# Nanobody mutations against an HTH gntR-type domain

The target is an HTH gntR-type domain-containing protein from Nonomuraea.

Target sequence: MSGRGTFVGPEDVPRVSRTVRPYERIAADIAQRIRAGELRPDFPIPSETTLMQQYDVAKGTVRRAVALLRGQGWVFTVEKRGSYVSQSEDWPEG

Starting nanobody, numbered sequentially along the chain: QVQLVESGGGLVQAGGSLRLSCAASERDVVIHGMGWFRQAPGKEREFVAAIRLKRGRTDYADSVKGRFTISRDNNKNTISLQMNSLKPEDTAVYYCAAMTYLERDFLEKYFDHWGQGTQVTVSS

Predicted structure:
């Protein structure tokens, strides 16, 4: 999605039969960028505006993706500062 | 869904000790932190202590530092609060709480699951 040149809007559900939401795909991609070392522990992830641009989605979709990452343990929030990559000890095992 | 079960409350004399436990059960959710809050009659609920389950980092309210110790068992999502040198001012309902979203700070608003509370009464 994000790197394929296909635009998917915030209300555009993929045509595939599975119910994979855009925010789930974005969260998985960010998690992979963390696993690959592109996004490093204790450094911020890109801003909401930057993520909206990178993935061509609305702010609400970015916020849902970040919330999923927080629940999984990939990122944590710092009040008034944004979201940061967690230490590898916090990352999901799978 | 997360369920929290507190135990270990009761009546104790001033200067005594008490150990609270809280076990969390969950389905399809990661618990990143757990902690204790308390509410005395006529007062607002206040933070007591919290711990990150994976990394073990702790924080304490100033009023309990040096007297209370929070500890964890990562494999069972269970925390304990060892309360020593208890004072009548520690009398309150103690609530276990859990965070299912990873946050840096142990602010009350970040605890999204709460137990029913256990009464701790410290007599003179």
């Amino acid at each position: 999605m994000s790197g394929r040149g296909t635009f998917v809007g915030p209300e555009d559900v993929p045509r595939v039969s599975r119910t994979v939401r855009p925010y789930e795909r974005i969260a998985a991609d960010i998690a992979q960028r963390i696993r690959a070392g592109e996004l490093r522990p204790d450094f911020p992830i890109p801003s909401e505006t930057t993520l909206m641009q990178q993935y061509d989605v609305a702010k609400g979709t970015v916020r849902r993706a970040v919330a999923l990452l927080r629940g999984q343990g990939w990122v944590f929030t710092v009040e008034k500062r944004g979201s940061y990559v967690s230490q590898s000890e916090d990352w999901p095992e799978g | 869904q997360v369920q929290l079960v507190e135990s270990g409350g009761g009546l104790v004399q001033a200067g005594g000790s008490l150990r609270l436990s809280c076990a969390a059960s969950e389905r399809d959710v990661v618990i990143h932190g757990m902690g204790w809050f308390r509410q005395a009659p006529g007062k607002e609920r206040e933070f007591v202590a919290a711990i990150r389950l994976k990394r073990g980092r702790t924080d304490y309210a100033d009023s309990v530092k040096g007297r209370f110790t929070i500890s964890r068992d990562n494999n069972k999502n269970t925390i304990s609060l060892q309360m020593n040198s208890l004072k009548p001012e520690d009398t309150a309902v103690y609530y276990c709480a859990a965070m299912t979203y990873l946050e840096r700070d142990f602010l009350e608003k970040y605890f999204d699951h709460w137990g029913q509370g256990t009464q701790v009464t410290v007599s003179s």

All structures and binding effects here are computed estimates, which only experiments could confirm.

## Step 1: Tyr110Asn

What Tyr110Asn produces is tighter predicted binding. In the binder's CDR3, Tyr110 hydrogen-bonds to the target's loop residue Glu79. The shorter asparagine keeps no lasting contact, but binder Leu107 now rests against Glu79, perhaps because the loop has room to settle. This design becomes the reference, the baseline for comparison and further mutation.

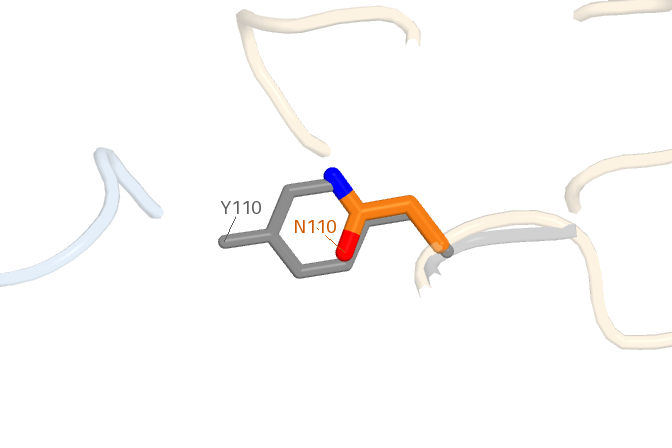
Tyr110Asn, with the old binder overlaid on the new pose and no target residue near enough to draw; close-ups show old side chains gray, new ones orange and target residues blue. Throughout, dashed lines are the polar contacts of just the one model drawn; some don't hold up in repeat predictions, and the text doesn't count them.

## Step 2: His32Tyr/Lys54Leu

For His32Tyr/Lys54Leu, predicted binding is much lower. In the reference, CDR1's His32 hydrogen-bonds to the target backbone at helical Arg70 and Gly71, and CDR2's Lys54 to the backbone of target Asp90. Tyrosine is bulkier than histidine, and leucine's side chain cannot hydrogen-bond. The variant cannot be docked reliably, and either mutation could be responsible. Both are dropped.

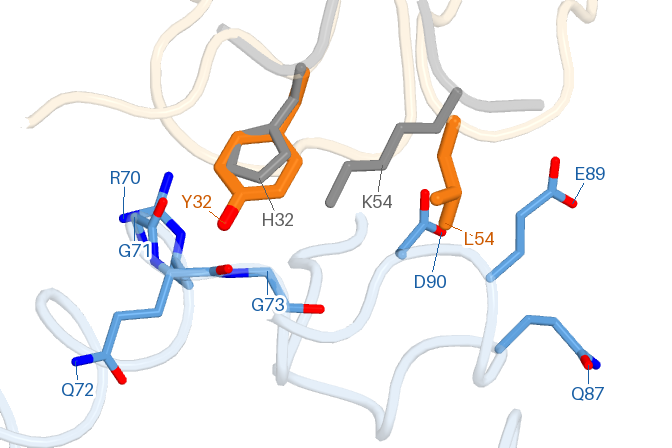
His32Tyr/Lys54Leu overlaid on the earlier pose, near target Arg70, Gly71 and Asp90.

## Step 3: Glu103Trp

Modelled binding after Glu103Trp is reduced. CDR3's Glu103 forms a salt bridge with target Arg70 and touches Thr77. Tryptophan lies against both but has no charge, and binder Lys54 also loses its hydrogen bond. Leaving Arg70 without an acidic partner probably costs more than the ring provides. The reference stands.

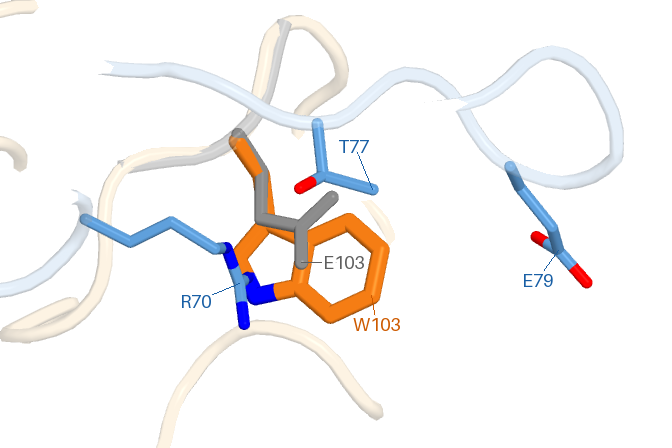
Glu103Trp beside target Arg70, Thr77 and Glu79.

## Step 4: His32Phe/Tyr101Phe

With His32Phe/Tyr101Phe applied, binding is expected to be greatly reduced, and no dependable pose emerges. Phenylalanine at binder position 32 cannot reproduce histidine's hydrogen bonds. CDR3's Tyr101, which covers the target helix at Ala67, Arg70 and Gly71, loses only its hydroxyl. The histidine is therefore the likelier loss, though the pair does not prove it. Neither mutation is kept.

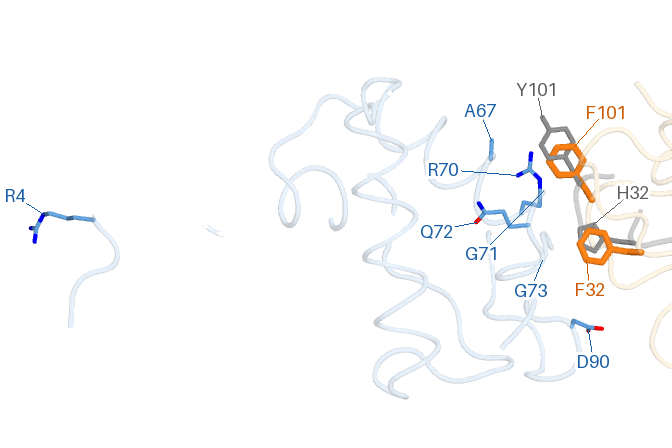
His32Phe/Tyr101Phe near target Ala67, Arg70 and Gly71.

## Step 5: Lys54Thr/Leu102Val

Lys54Thr/Leu102Val produces far weaker predicted binding, with no trustworthy placement. CDR3's Leu102 makes backbone hydrogen bonds with target Arg70 and Thr77 while nestling among Gly73, Val75, Phe76 and Asp90. Valine may be too short to fill this space, and threonine at 54 may not reach Asp90. The pair is discarded.

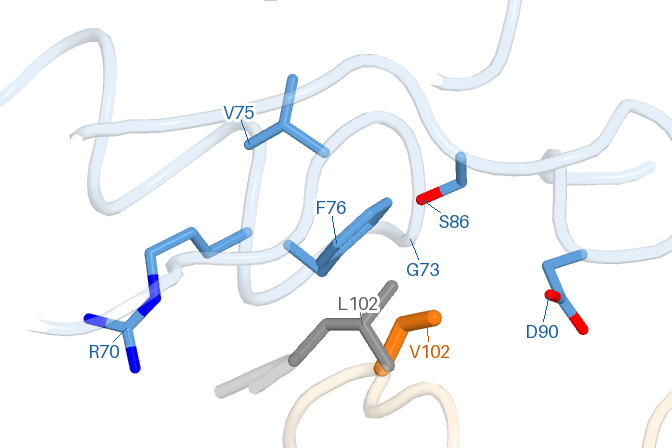
Leu102Val among target Gly73, Val75, Phe76 and Asp90.

## Step 6: Tyr101Glu

For Tyr101Glu, computed binding is much lower, and the complex is unresolved. The binder gives up a ring spanning target Ala67, Arg70 and Gly71, and gains an acid next to its own Glu103, which already pairs with Arg70. The two acids may repel each other or compete for that arginine. Tyr101 stays.

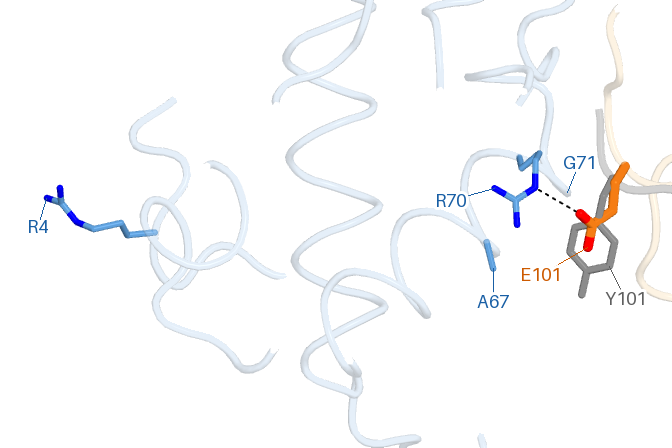
Tyr101Glu near target Ala67, Arg70 and Gly71.

## Step 7: Tyr101His

Predicted binding after Tyr101His is sharply reduced. Histidine offers a smaller, more polar ring, which may cover the target helix less well without securing a compensating charge pair. With no reliable pose, new contacts cannot confirm this. The reference is unchanged.

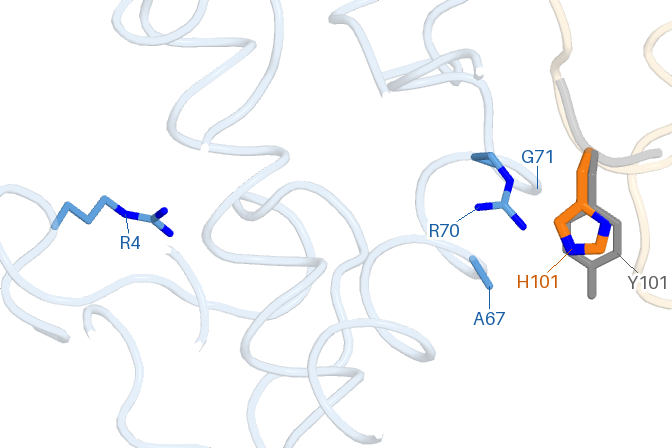
Tyr101His near target Ala67, Arg70 and Gly71.

## Step 8: Tyr101Lys

With Tyr101Lys applied, binding is expected to fall steeply, and the docking is again uncertain. Lysine removes the binder's ring and brings a positive charge toward target Arg70, so repulsion is a plausible cause. The mutation is set aside.

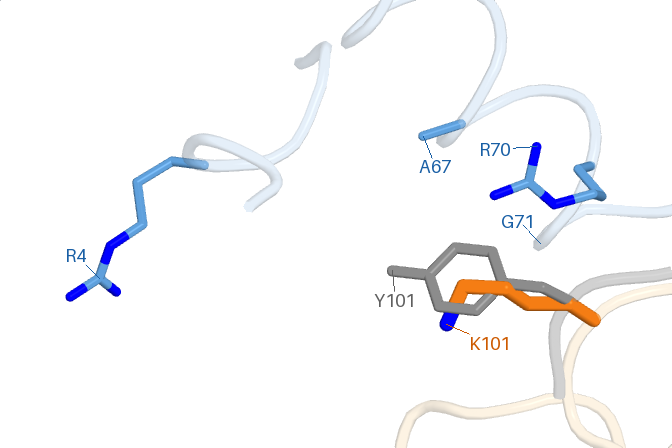
Tyr101Lys near target Ala67, Arg70 and Gly71.

## Step 9: Arg55Tyr/Arg104Asn

What Arg55Tyr/Arg104Asn produces is much weaker modelled binding, without a credible pose. CDR2's Arg55 lies along target Gln87, Glu89 and Asp90, forming a salt bridge with the last. CDR3's Arg104 contacts the target strand at Phe76 and Val78, with a backbone hydrogen bond to Thr77. Tyrosine forfeits the charge pair and asparagine offers less surface, so either could matter. Both arginines stay.

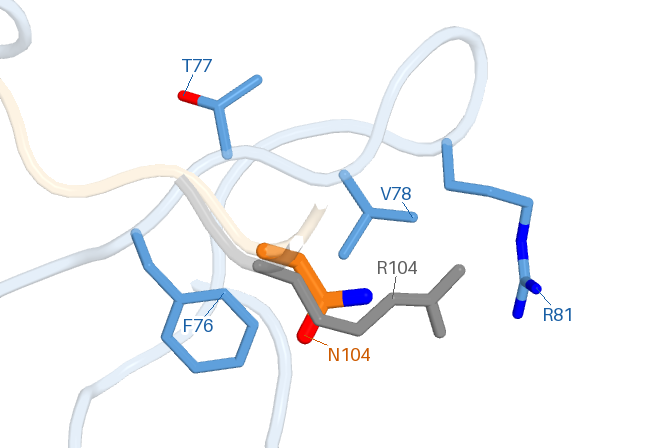
Arg104Asn beside target Phe76, Thr77 and Val78.

## Step 10: Val30Leu/Arg55Lys

For Val30Leu/Arg55Lys, predicted binding is far lower, and the binder's position is undetermined. CDR1's Val30 only grazes target Gly71. Lysine at 55 preserves the charge facing target Asp90 but lacks arginine's broad guanidinium group. Charge alone may be insufficient, although the larger leucine could also be at fault. Neither is retained.

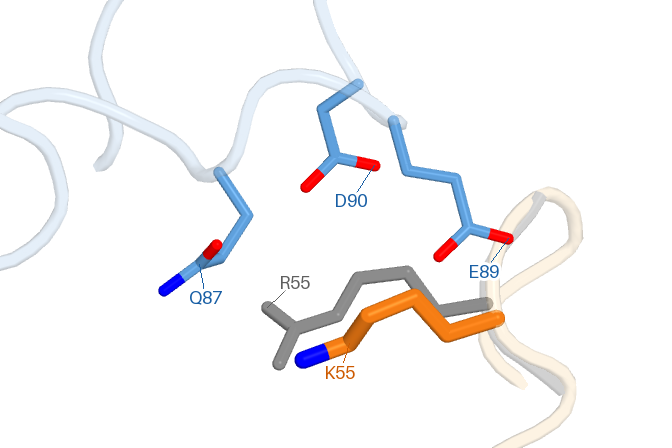
Arg55Lys overlaid on the earlier pose, beside target Gln87, Glu89 and Asp90.

## Step 11: His32Phe/Arg52Lys

Computed binding after His32Phe/Arg52Lys is greatly reduced, with no settled pose. Binder position 32 again loses its hydrogen-bonding groups. CDR2's Arg52 has a salt bridge to target Asp90, which the shorter lysine may struggle to keep. Since His32Phe also accompanied a large drop in step 4, this says little about Arg52 itself. The reference holds.

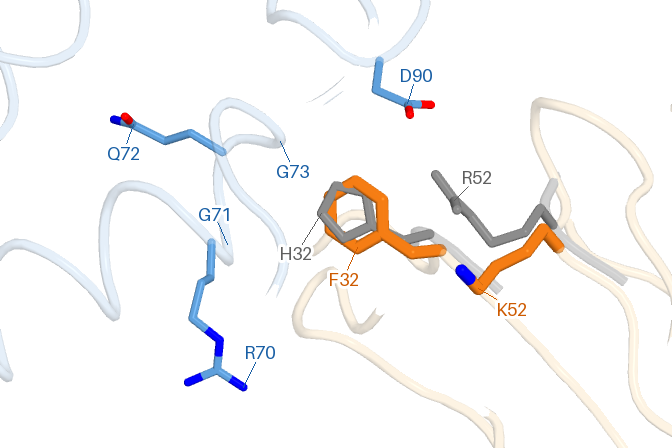
His32Phe/Arg52Lys near target Arg70, Gly71 and Asp90.

## Step 12: Leu102Pro/Glu103Pro

With Leu102Pro/Glu103Pro applied, expected binding is drastically reduced, and no convincing complex forms. Proline lacks a backbone NH and restricts the chain's shape, which probably disrupts binder residue 102's backbone pairing with target Arg70 and Thr77. The leucine side chain and Glu103's salt bridge also go. Both prolines are rejected.

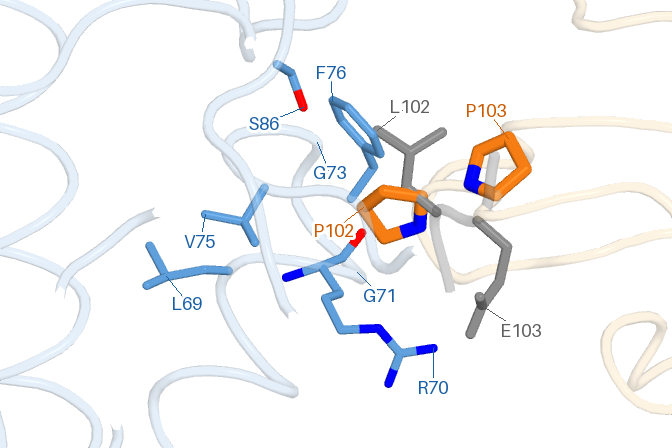
Leu102Pro/Glu103Pro overlaid on the earlier pose, near target Arg70, Gly73 and Phe76.

## Step 13: Arg104His/Leu107Tyr

Arg104His/Leu107Tyr produces tighter predicted binding. His104 keeps arginine's contacts with target Phe76, Thr77 and Val78, and Tyr107 leans on Glu79 as leucine did. Binder Leu102 gains another hydrogen bond from its backbone to Arg70 but loses touch with Val75. The rings may seat CDR3 better, though these similar contacts leave the cause unclear. Both mutations enter the reference.

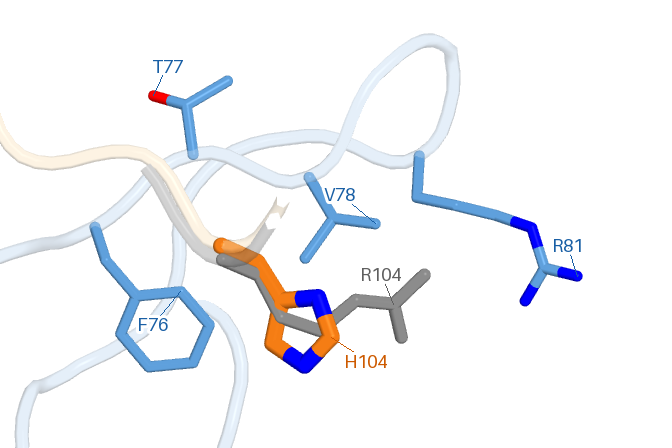
Arg104His beside target Phe76, Thr77 and Val78.

## Step 14: Tyr101Phe/His104Arg

For Tyr101Phe/His104Arg, modelled binding is lower. Phe101 retains tyrosine's contacts with the target helix, and Arg104 retains histidine's with the strand, but binder Leu102 loses its extra hydrogen bond to Arg70. That bond may depend on His104, although the missing hydroxyl at 101 could also contribute. Tyr101 and His104 remain.

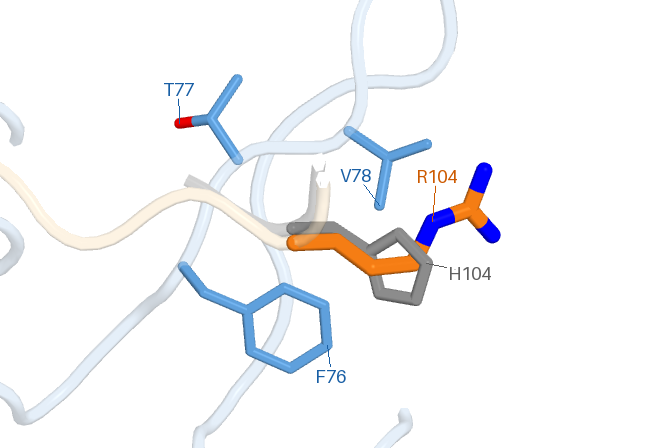
His104Arg beside target Phe76, Thr77 and Val78.

## Step 15: Val30Gly/Glu103Ser

Predicted binding after Val30Gly/Glu103Ser is strongly reduced. Gly30 loses valine's faint contact with target Gly71. Ser103 hydrogen-bonds to target Arg70 and Thr77, and binder Asp105 gains a bond to the backbone of Glu79, but the salt bridge to Arg70 disappears. Neutral hydrogen bonds seem a poor replacement, and glycine may also loosen CDR1. The pair is dropped.

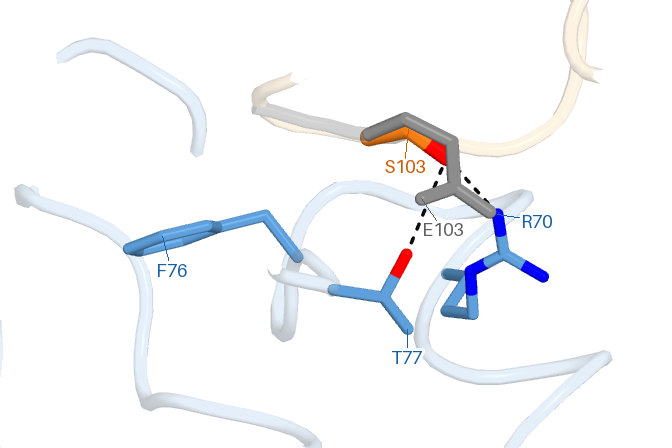
Glu103Ser beside target Arg70, Phe76 and Thr77.

## Step 16: His32Ser/Thr100Asn

With His32Ser/Thr100Asn applied, binding is expected to be far weaker, and the pose is unreliable. Serine is polar but probably too short to reach the target backbone as His32 does. CDR3's Thr100 merely brushes target Arg70 and Gly71, though asparagine could still disturb the loop. The reference stays.

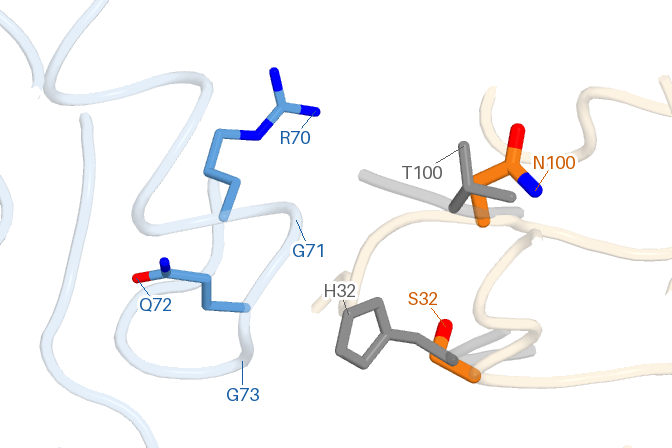
His32Ser/Thr100Asn near target Arg70 and Gly71.

## Step 17: Tyr101Glu/Glu103Trp

What Tyr101Glu/Glu103Trp produces is tighter computed binding. Glu101 gives up tyrosine's contacts with target Ala67 and Gly71 and takes over the salt bridge to Arg70, while Trp103 lies against Arg70 and Thr77. Binder Leu102 trades its extra hydrogen bond for close contact with Arg70, Asp105 bonds to the backbone of target Glu79, and His104 leaves Phe76.

Each mutation alone lowered predicted binding, in steps 3 and 6. Together they plausibly give Arg70 a single acidic partner and a neighbouring ring. The background now includes His104 and Tyr107, however, which may also matter. This design becomes the reference.

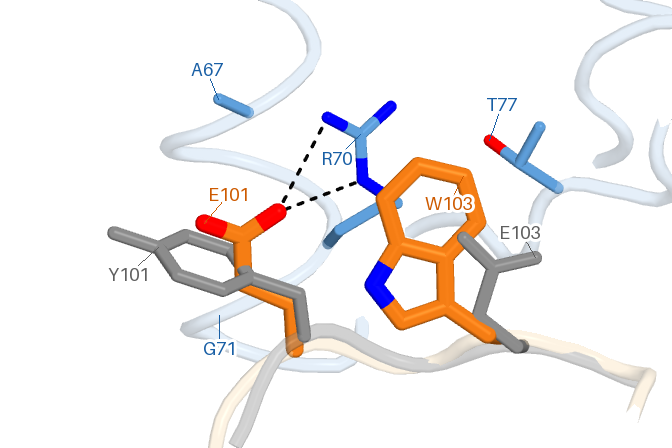
Tyr101Glu/Glu103Trp around target Ala67, Arg70, Gly71 and Thr77.

## Step 18: Arg55Phe/His104Thr

For Arg55Phe/His104Thr, predicted binding is much lower, and the binder cannot be placed with assurance. In the reference, Arg55 forms salt bridges with both target Glu89 and Asp90, which phenylalanine cannot do. Threonine at 104 may also fit less well against target Val78. Neither is carried forward.

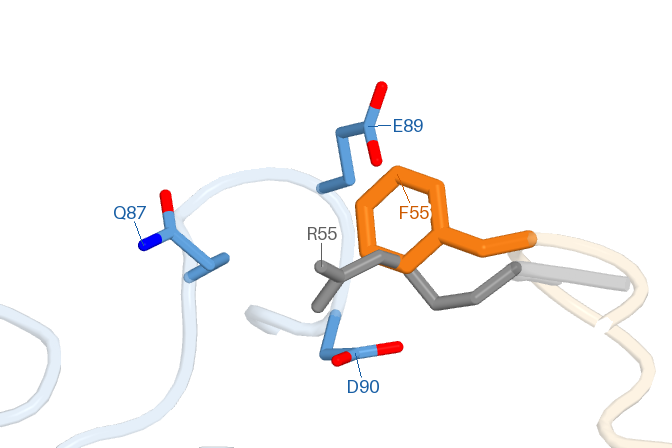
Arg55Phe overlaid on the earlier pose, beside target Gln87, Glu89 and Asp90.

## The resulting design

The best design comes from step 17 and carries Tyr101Glu/Glu103Trp/Arg104His/Leu107Tyr/Tyr110Asn. Its modelled interface is well defined, and its predicted binding is far better than the starting nanobody's.

Final sequence: QVQLVESGGGLVQAGGSLRLSCAASERDVVIHGMGWFRQAPGKEREFVAAIRLKRGRTDYADSVKGRFTISRDNNKNTISLQMNSLKPEDTAVYYCAAMTELWHDFYEKNFDHWGQGTQVTVSS

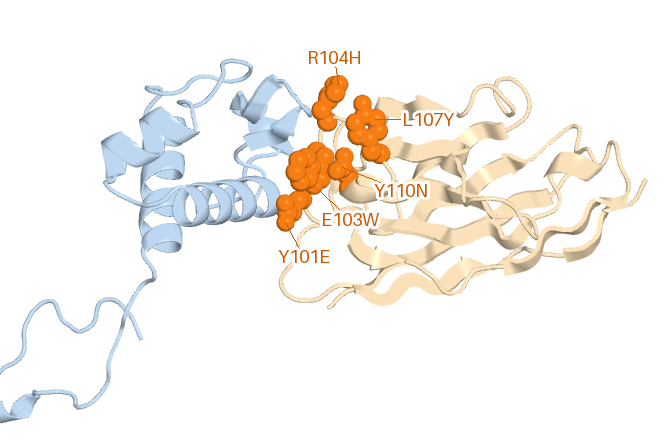
The final complex, with the target pale blue, the binder pale orange and side chains that differ from the start as orange spheres.

## What this target wants from a binder

Around target Arg70, the predictions favor one acid and one aromatic side chain, best arranged as binder Glu101 and Trp103. Between them, Leu102 sits against Gly73 and Phe76 and pairs its backbone with Arg70 and Thr77. His104 continues along the strand, while Asp105, Tyr107 and a salt bridge from Lys109 engage target Glu79. At binder position 110, asparagine is preferred to tyrosine.

Outside CDR3, the predictions favor keeping His32 for its hydrogen bonds to the target helix, and Arg52 and Arg55 for the acidic patch at Glu89 and Asp90. Every variant altering these residues fares much worse, though each also carries a second mutation.

The predictions disfavor leaving Arg70 without an acid, placing acids at both 101 and 103, putting a positive charge at 101, and introducing prolines at 102 and 103. Binder positions 101 and 103 appear to share one target residue, so they are best designed together.